Scientist: The target is the flagellar protein FlgN from the Bacteroidota/Chlorobiota group: MTNLLTYLKYEKQLLKEMIVLAQKQQSALIKFNTNELDRITSYQSEVSKSLKQAEEKRIKMLMSMFGVSRVEATNMRLSAIIEKMNKEDVLELETMKGELNSLIGNLQHFNTLNRVLANRARNSVREILTILTNGTNNVCNVKV

The starting minibinder is: SEEQIQAEAQEKRELKKTAERLIAKIKRMIAEEGNEKKKEELKELLRAVQELKKALQLFIFVVLGPIKLKDY

This is the structural model for those sequences.
């Protein structure tokens, strides 16, 4: 029991960190600050790796605790896990479920907004490359 | 949809190739340029286009690689 809450608390911490990075990513996209974006992307990769490792540890614990396959453990929702727990742990797990799912929703929201901003930035780069390509073609044509 | 994803992927490959061709062209212009002031201007342009290519790759990464998150 204590181990499950410990894993979930760590995953909560990592999700909070991902939200902060998504907010900083939004600012970097608006400002076209590519050095900052590169740093944020590197941190996002590091935190994502840690989150996947934490999820893997939790899945292995669930397999052992309930005697289920990896596929079954991967698909276990917290609501189903809570139904199998002692009632003294239920309140804290229900609170954690609410917090984790709120963080997931917030992170999804920022990721969707950042995808829109990244598309706009890409389109701007495409326009600049077209202008520069036309300019260098004119220089080459004059030489010929 | 799958059609949109395929179109996005193809567009991104084409933009990368466009930037690479422009970089190669500017490198040839630098090699042929005899005037040192103009050569330095071309080197500055090359650095700018290389930074645009880097930026393009970062933006593609954000667009193409959304992390699918599922509820607990």
């Amino acid at each position: 029991m204590t181990n499950l809450l410990t894993y979930l608390k760590y995953e909560k911490q990592l999700l909070k960190e991902m939200i902060v990075l998504a907010q900083k990513q939004q600012s970097a996209l608006i400002k076209f600050n590519t050095n900052e974006l590169d740093r944020i992307t590197s941190y996002q990769s590091e935190v994502s790796k840690s989150l996947k490792q934490a999820e893997e540890k939790r899945i292995k614990m669930l397999m052992s605790m309930f005697g289920v396959s990896r596929v079954e453990a991967t698909n276990m929702r917290l609501s189903a896990i809570i139904e199998k727990m002692n009632k003294e742990d239920v309140l804290e797990l229900e609170t954690m479920k609410g917090e984790l799912n709120s963080l997931i929703g917030n992170l999804q929201h920022f990721n969707t907004l950042n995808r829109v901003l990244a598309n706009r930035a890409r389109n701007s780069v495409r326009e600049i490359l077209t202008i520069l390509t036309n300019g260098t073609n004119n220089v080459c044509n004059v030489k010929v | 949809s799958e059609e949109q994803i395929q179109a996005e992927a193809q567009e991104k490959r084409e933009l990368k190739k466009t930037a690479e061709r422009l970089i190669a062209k500017i490198k040839r212009m630098i090699a042929e340029e005899g005037n040192e002031k103009k050569k330095e201007e071309l080197k500055e342009l090359l650095r700018a286009v290389q930074e645009l290519k880097k930026a393009l790759q970062l933006f593609i990464f954000v667009v193409l690689g959304p992390i699918k998150l599922k509820d607990y």

Colleague: All structures and binding effects here are computed predictions, not experimental measurements.

Scientist: Judge the I26V mutant: does binding to the target drop?

Colleague: No, predicted binding holds steady. Ile26, in the binder's first helix, only grazes target Thr136, and the shorter valine does likewise. The starting design remains the running best.

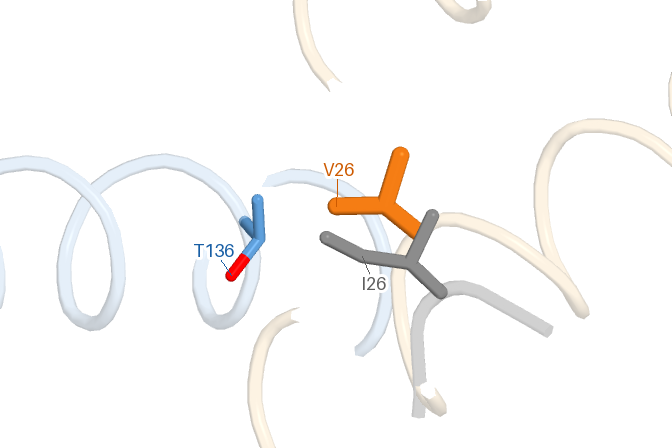
I26V near target Thr136, with the old side chain gray, the new one orange and target residues blue. These views use one predicted model apiece and draw its polar contacts as dashes; only those that persist from model to model count as bonds in the text.

Scientist: Y72S: good idea or bad idea for binding?

Colleague: Bad idea; modelled binding drops. Tyr72 ends the binder's tail, nestled among target Leu8, Glu11, Leu15, Arg58, Leu78, Leu100 and Ile104. It hydrogen-bonds to that glutamate, while its backbone bonds to target Leu78 and Asn101. Serine merely brushes target Arg77 and Ser79, probably being too small to fill the pocket.

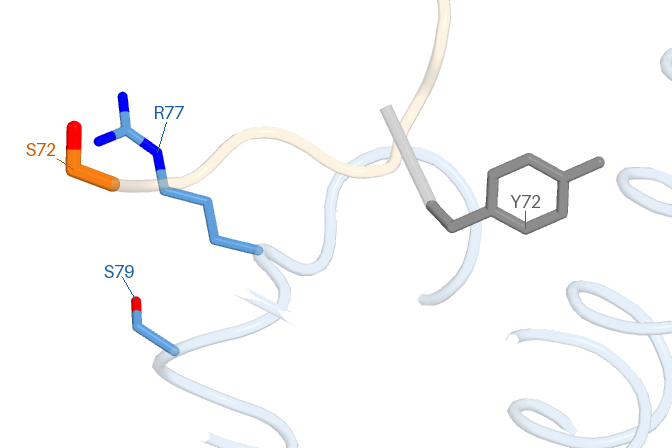
Y72S with target Arg77 and Ser79, the old binder laid onto the new pose.

Scientist: Does Y72I reduce how well the binder holds on?

Colleague: Yes, the predicted hold is reduced. Isoleucine lies against target Leu78, Lys97, Leu100 and Asn101, but the bond to target Glu11 disappears and the binder shifts. Hydrophobicity alone apparently cannot replace tyrosine's reach and hydroxyl.

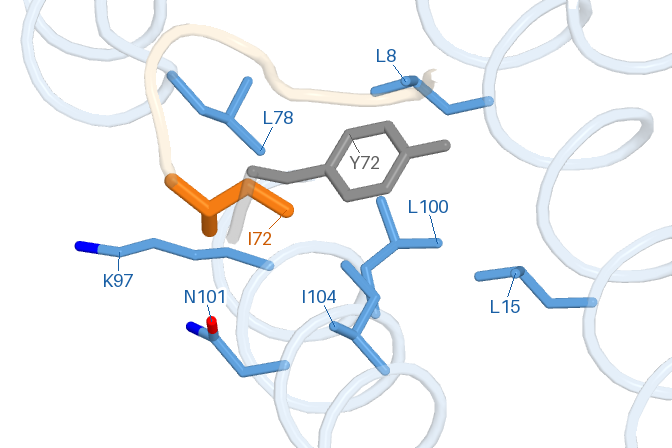
Y72I amid target Leu8, Leu15, Leu78, Leu100 and Ile104.

Scientist: Judge L45M+Y72N: does binding drop?

Colleague: Yes, it drops sharply in the prediction. Methionine in the binder's second helix meets target Leu132 more fully than leucine does, but asparagine trades the tyrosine's whole network for a backbone hydrogen bond to target Arg77, and the pose moves. The emptied pocket is the likelier cause.

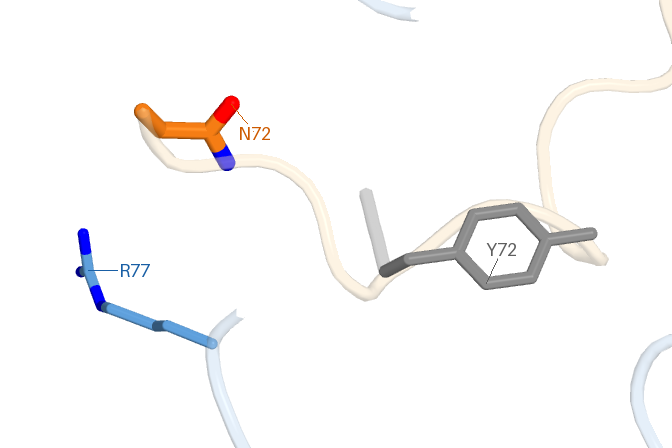
Y72N with target Arg77, the old binder laid onto the new pose.

Scientist: Is L15E+Y72A a good idea or a bad one?

Colleague: Bad; predicted binding is far weaker. Binder Leu15, in the first helix, normally rests against target Arg122 and Arg126. Glutamate might seem a match for them, but with the tail's ring also removed, the mutant has no reliable placement, so its contacts cannot explain the loss.

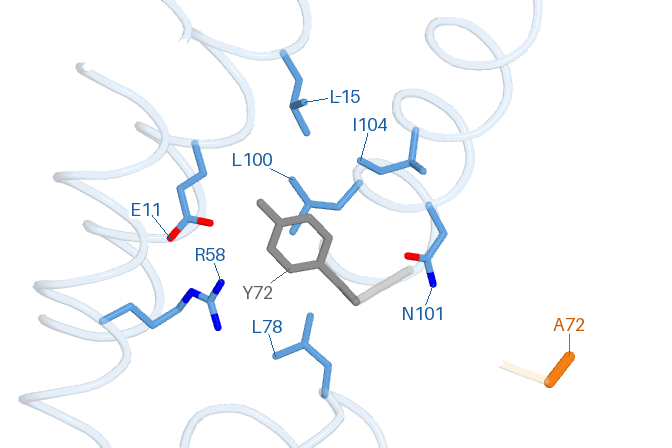
Y72A laid onto the earlier pose, with target Glu11, Arg58, Leu78 and Leu100.

Scientist: Does A48F+F59L loosen the binder's hold?

Colleague: No, the modelled hold becomes much firmer. Both positions lie in the second helix. Binder Ala48 has no steady partner, whereas phenylalanine reaches the hydrophobic target residues Ile128 and Leu132. Leucine at 59 gives up target Leu29, Phe32, Leu37 and Val125, keeps Ala121 and Arg122, and adds Ala118. Covering new hydrophobic surface plausibly helps, but neither substitution can be credited alone. Both carry forward in the new running best.

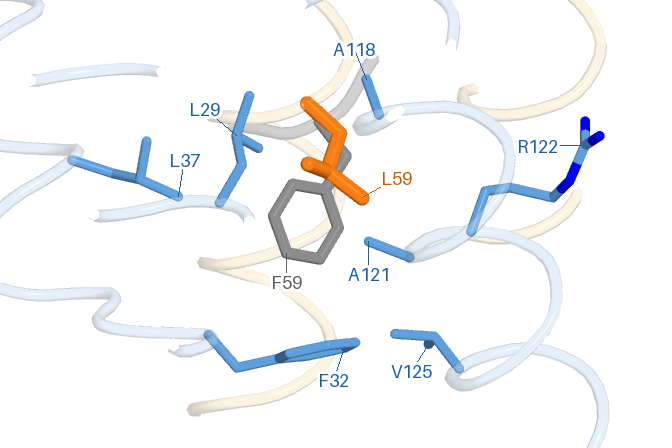
F59L among target Leu29, Phe32, Leu37, Ala118, Ala121 and Arg122.

Scientist: Judge A55T+Y72L against that design: does binding fall?

Colleague: Yes, computed binding falls steeply. In the second helix, threonine turns alanine's faint contact with target Thr34 into a hydrogen bond and also meets target Phe32. The tail's leucine keeps target Leu78, Leu100 and Asn101 but loses the tyrosine's hydrogen bonds, and the binder shifts. That loss probably outweighs any gain.

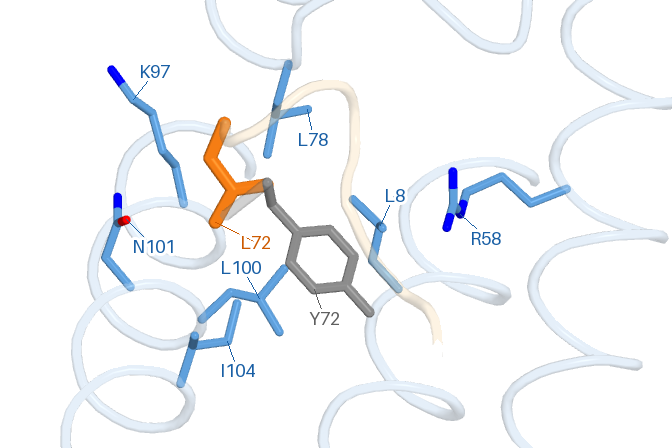
Y72L with target Leu8, Arg58, Leu78, Leu100 and Asn101.

Scientist: K70R: good or bad for binding?

Colleague: Neither, really; predicted binding holds steady. The tail's Lys70 only skims target Thr74 and Ile104, and arginine skims just the latter, keeping the same charge. Lysine stays.

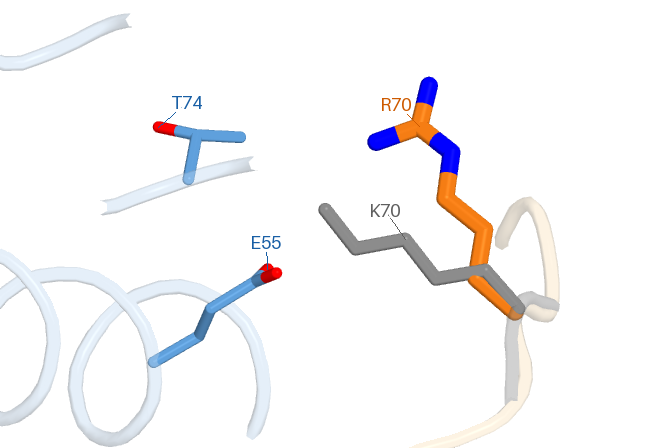
K70R near target Glu55 and Thr74.

Scientist: Does I26V weaken the hold of the current running best?

Colleague: No, the expected hold is essentially unaffected. Here binder Ile26 has no lasting contact and valine only grazes target Thr136, so little seems at stake. Isoleucine stays.

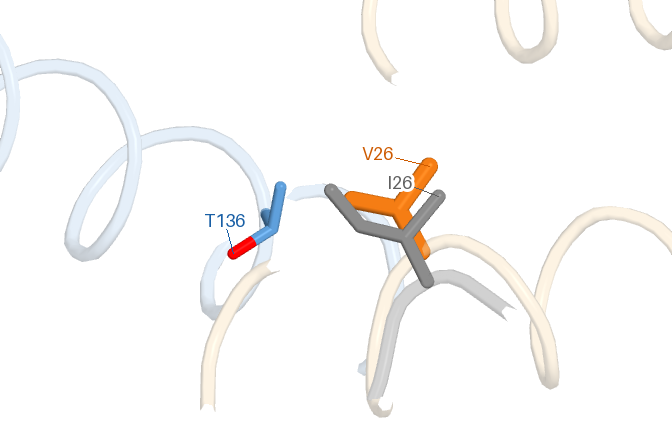
I26V beside target Thr136.

Scientist: Judge L15F+L59N: does binding drop?

Colleague: Yes, modelled binding plunges. Phenylalanine at 15 retains target Arg122 and Val125 but loses Arg126 and Leu129. Asparagine at 59 leaves target Ala118, Ala121 and Arg122 for Thr41 as the pose changes. A polar amide may suit leucine's site poorly, though either substitution could be responsible.

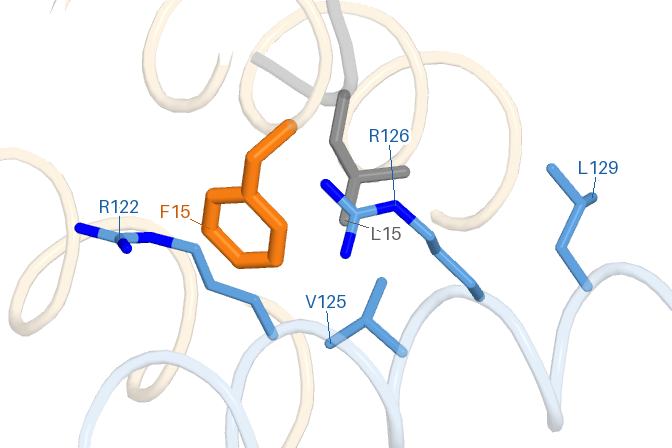
L15F with target Arg122, Val125, Arg126 and Leu129.

Scientist: L45V+Y72L: good idea or bad?

Colleague: Bad; predicted affinity is far lower. Valine at 45 falls short of target Leu132, which leucine reaches. At 72, leucine again fills only part of the pocket, without the bond to target Glu11, and the binder moves.

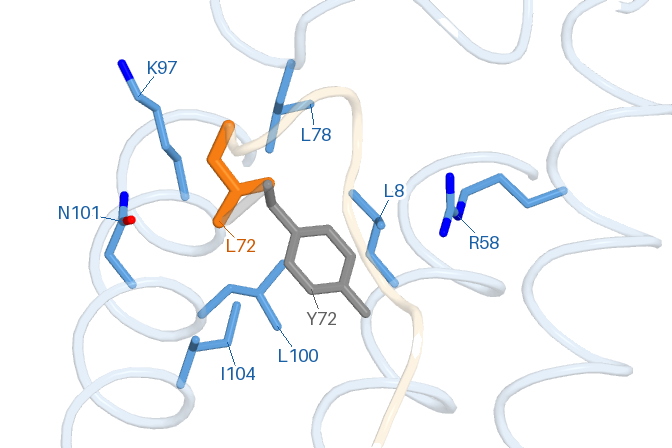
Y72L among target Leu78, Leu100, Asn101 and Ile104.

Scientist: Does E44D+L45E reduce the hold?

Colleague: No, the computed hold is about the same. Neither acid at second-helix position 44 steadily engages the target, and glutamate at 45 retains only a trace of leucine's contact with target Leu132. That contact therefore looks dispensable. Neither substitution is kept.

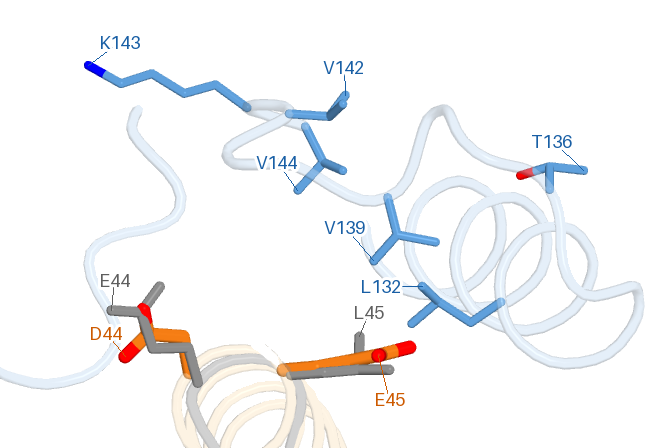
E44D+L45E near target Leu132, Thr136 and Val139.

Scientist: Judge I5D+V63W: does binding decline?

Colleague: Yes, it is predicted to decline greatly. Binder Ile5 in the first helix and Val63 in the second both lean on target Arg115. Aspartate makes a salt bridge with it and tryptophan still touches it, so those contacts don't explain the result. Elsewhere the first helix loses packing against target Ala118, Asn119 and Val125, perhaps because the bulky ring nudges it aside.

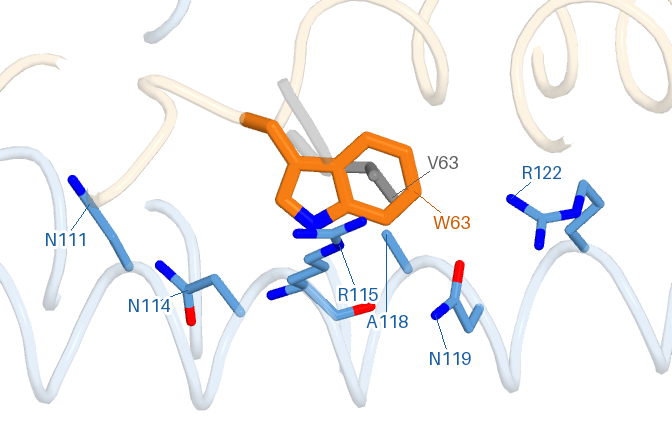
V63W with target Asn111, Asn114, Arg115, Ala118 and Asn119.

Scientist: Is L22Y+Y72N good or bad for binding?

Colleague: Bad; modelled binding is much weaker. Binder Leu22, in the first helix, sits against target Leu132 and Thr136, while tyrosine there meets target Arg122, Arg126 and Leu129 in a displaced pose. Asparagine at 72 hardly reaches the target, again suggesting a lost anchor.

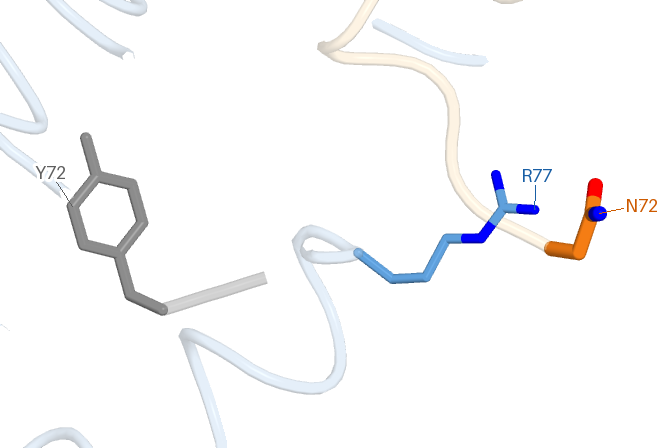
Y72N beside target Arg77, the old binder laid onto the new pose.

Scientist: Does K12A reduce how well the binder holds on?

Colleague: No, the predicted hold becomes firmer. Lys12, in the binder's first helix, touches target Ala118 and hydrogen-bonds to target Asn119, but it also puts a positive charge beside target Arg122. Alanine still nestles against that arginine, and binder Glu11 regains a salt bridge with target Arg126. Relief of charge repulsion probably outweighs the lost bond. This becomes the running best.

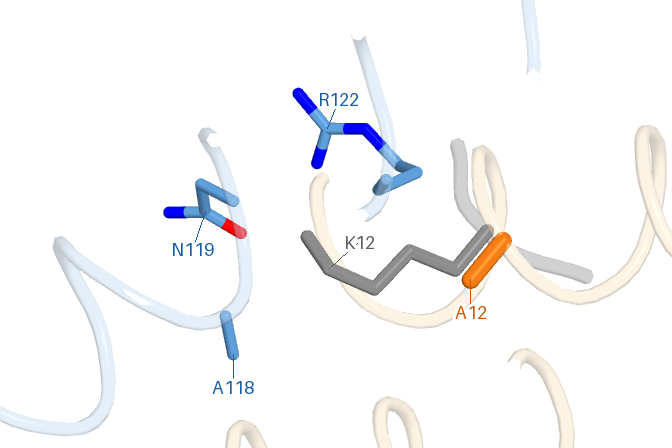
K12A with target Ala118, Asn119 and Arg122.

Scientist: Judge A12F+K70L: does binding drop from there?

Colleague: Yes, computed binding drops. Phenylalanine adds contact with target Ala118, while leucine at 70 stays as peripheral as lysine. Binder Glu8 loses its packing against target Asn119, as does binder Leu59 against target Arg122. Crowding at 12 is plausible, though the lost charge at 70 may matter too.

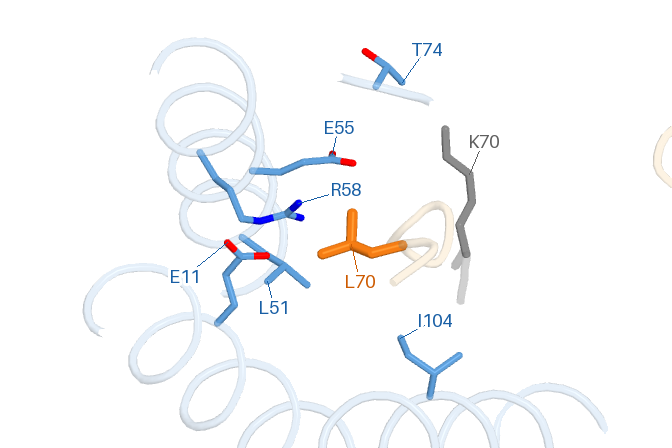
K70L near target Glu55, Thr74 and Ile104.

Scientist: P66L+L69W: good idea or bad idea?

Colleague: Bad idea; expected affinity falls heavily. The tail's Pro66 lies against target Met18 and Gln44, its backbone bonded to target Ser48; leucine moves over to target Asn111 and Arg115. Tryptophan at 69 keeps target Ile104 and Leu107 and adds Leu15, Met18 and Leu51. Losing proline's rigidity while adding bulk may reroute the tail unfavorably despite the new contacts.

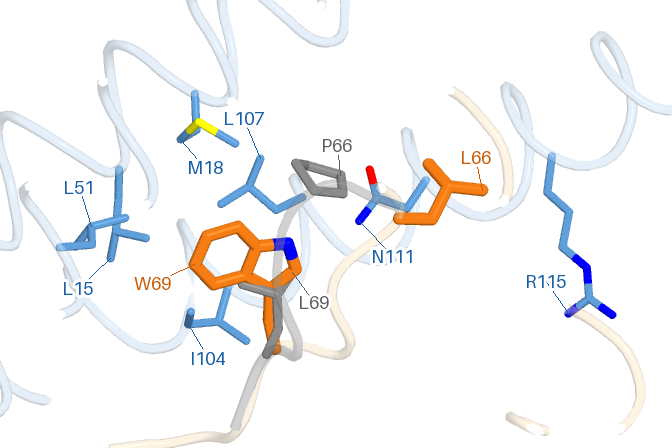
P66L+L69W among target Met18, Leu51, Ile104, Leu107, Asn111 and Arg115.

Scientist: Does A12G+L69I weaken the hold?

Colleague: No, the modelled hold hardly changes. Glycine nearly lets go of target Arg122, while isoleucine preserves leucine's contacts with target Ile104, Leu107 and Gln108. Position 12 remains small and uncharged and 69 remains aliphatic, which may explain the tolerance. The running best is unchanged.

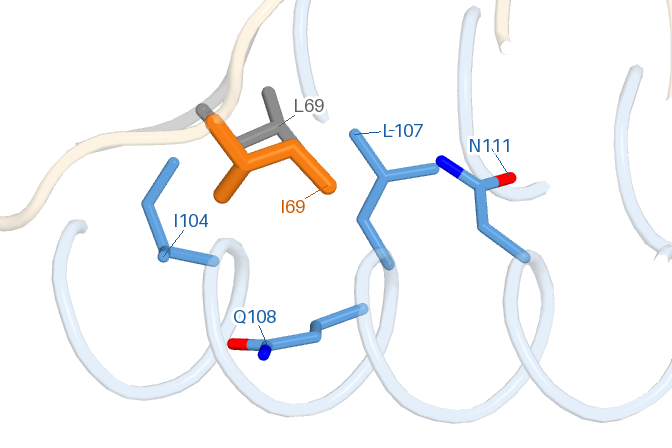
L69I with target Ile104, Leu107, Gln108 and Asn111.

Scientist: Judge N35D+I67V: does binding drop?

Colleague: No, predicted binding stays level. Binder position 35, in a loop, has no steady partner either way. The tail's Ile67 presses against target Ser48, Leu51 and Lys52, whereas valine makes only glancing contacts, apparently at little cost. Neither substitution carries forward.

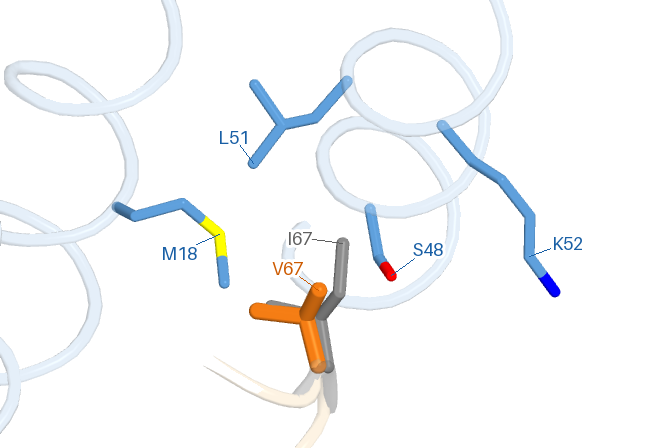
I67V near target Met18, Ser48, Leu51 and Lys52.

Scientist: Which design is best overall?

Colleague: The one carrying K12A+A48F+F59L, with a confidently modelled interface and far better predicted binding than the start. Its sequence is: SEEQIQAEAQEARELKKTAERLIAKIKRMIAEEGNEKKKEELKELLRFVQELKKALQLLIFVVLGPIKLKDY

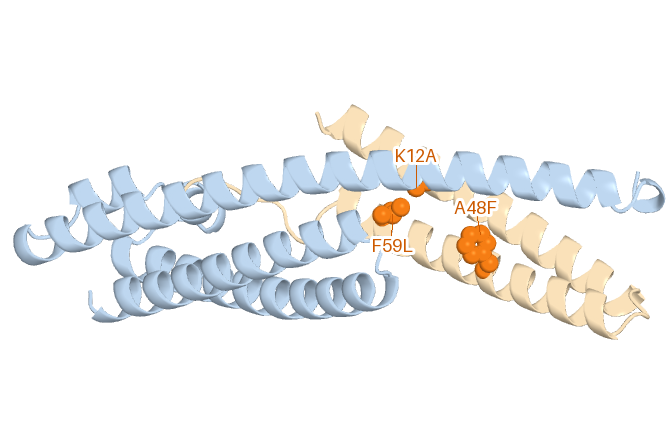
The final complex, target pale blue and binder pale orange, with K12A, A48F and F59L as orange spheres.

Scientist: So what does this target want from a binder?

Colleague: The predictions favor two helices against the target's stretch from Arg115 to Val139, plus an anchored tail. That tail does best ending in Tyr72, whose ring fills a leucine-rich pocket and whose hydroxyl can bond to target Glu11; every mutant replacing it fares worse. Binder Pro66 and a medium aliphatic residue at 69 appear to support it.

On the first helix, they favor a small, uncharged residue at 12, with binder Glu8 and Glu11 pairing with the target's arginines and binder Leu15 and Leu22 supplying packing. On the second, they favor Phe48 together with Leu59, covering target Ile128 and Leu132 and the patch around target Ala121. Binder positions 26, 35, 44, 45, 67 and 70 each tolerate some change without gain.

They argue against positive charge beside target Arg122 and, less certainly because those substitutions come paired, against large rings at 12, 63 or 69 and a polar residue at 59.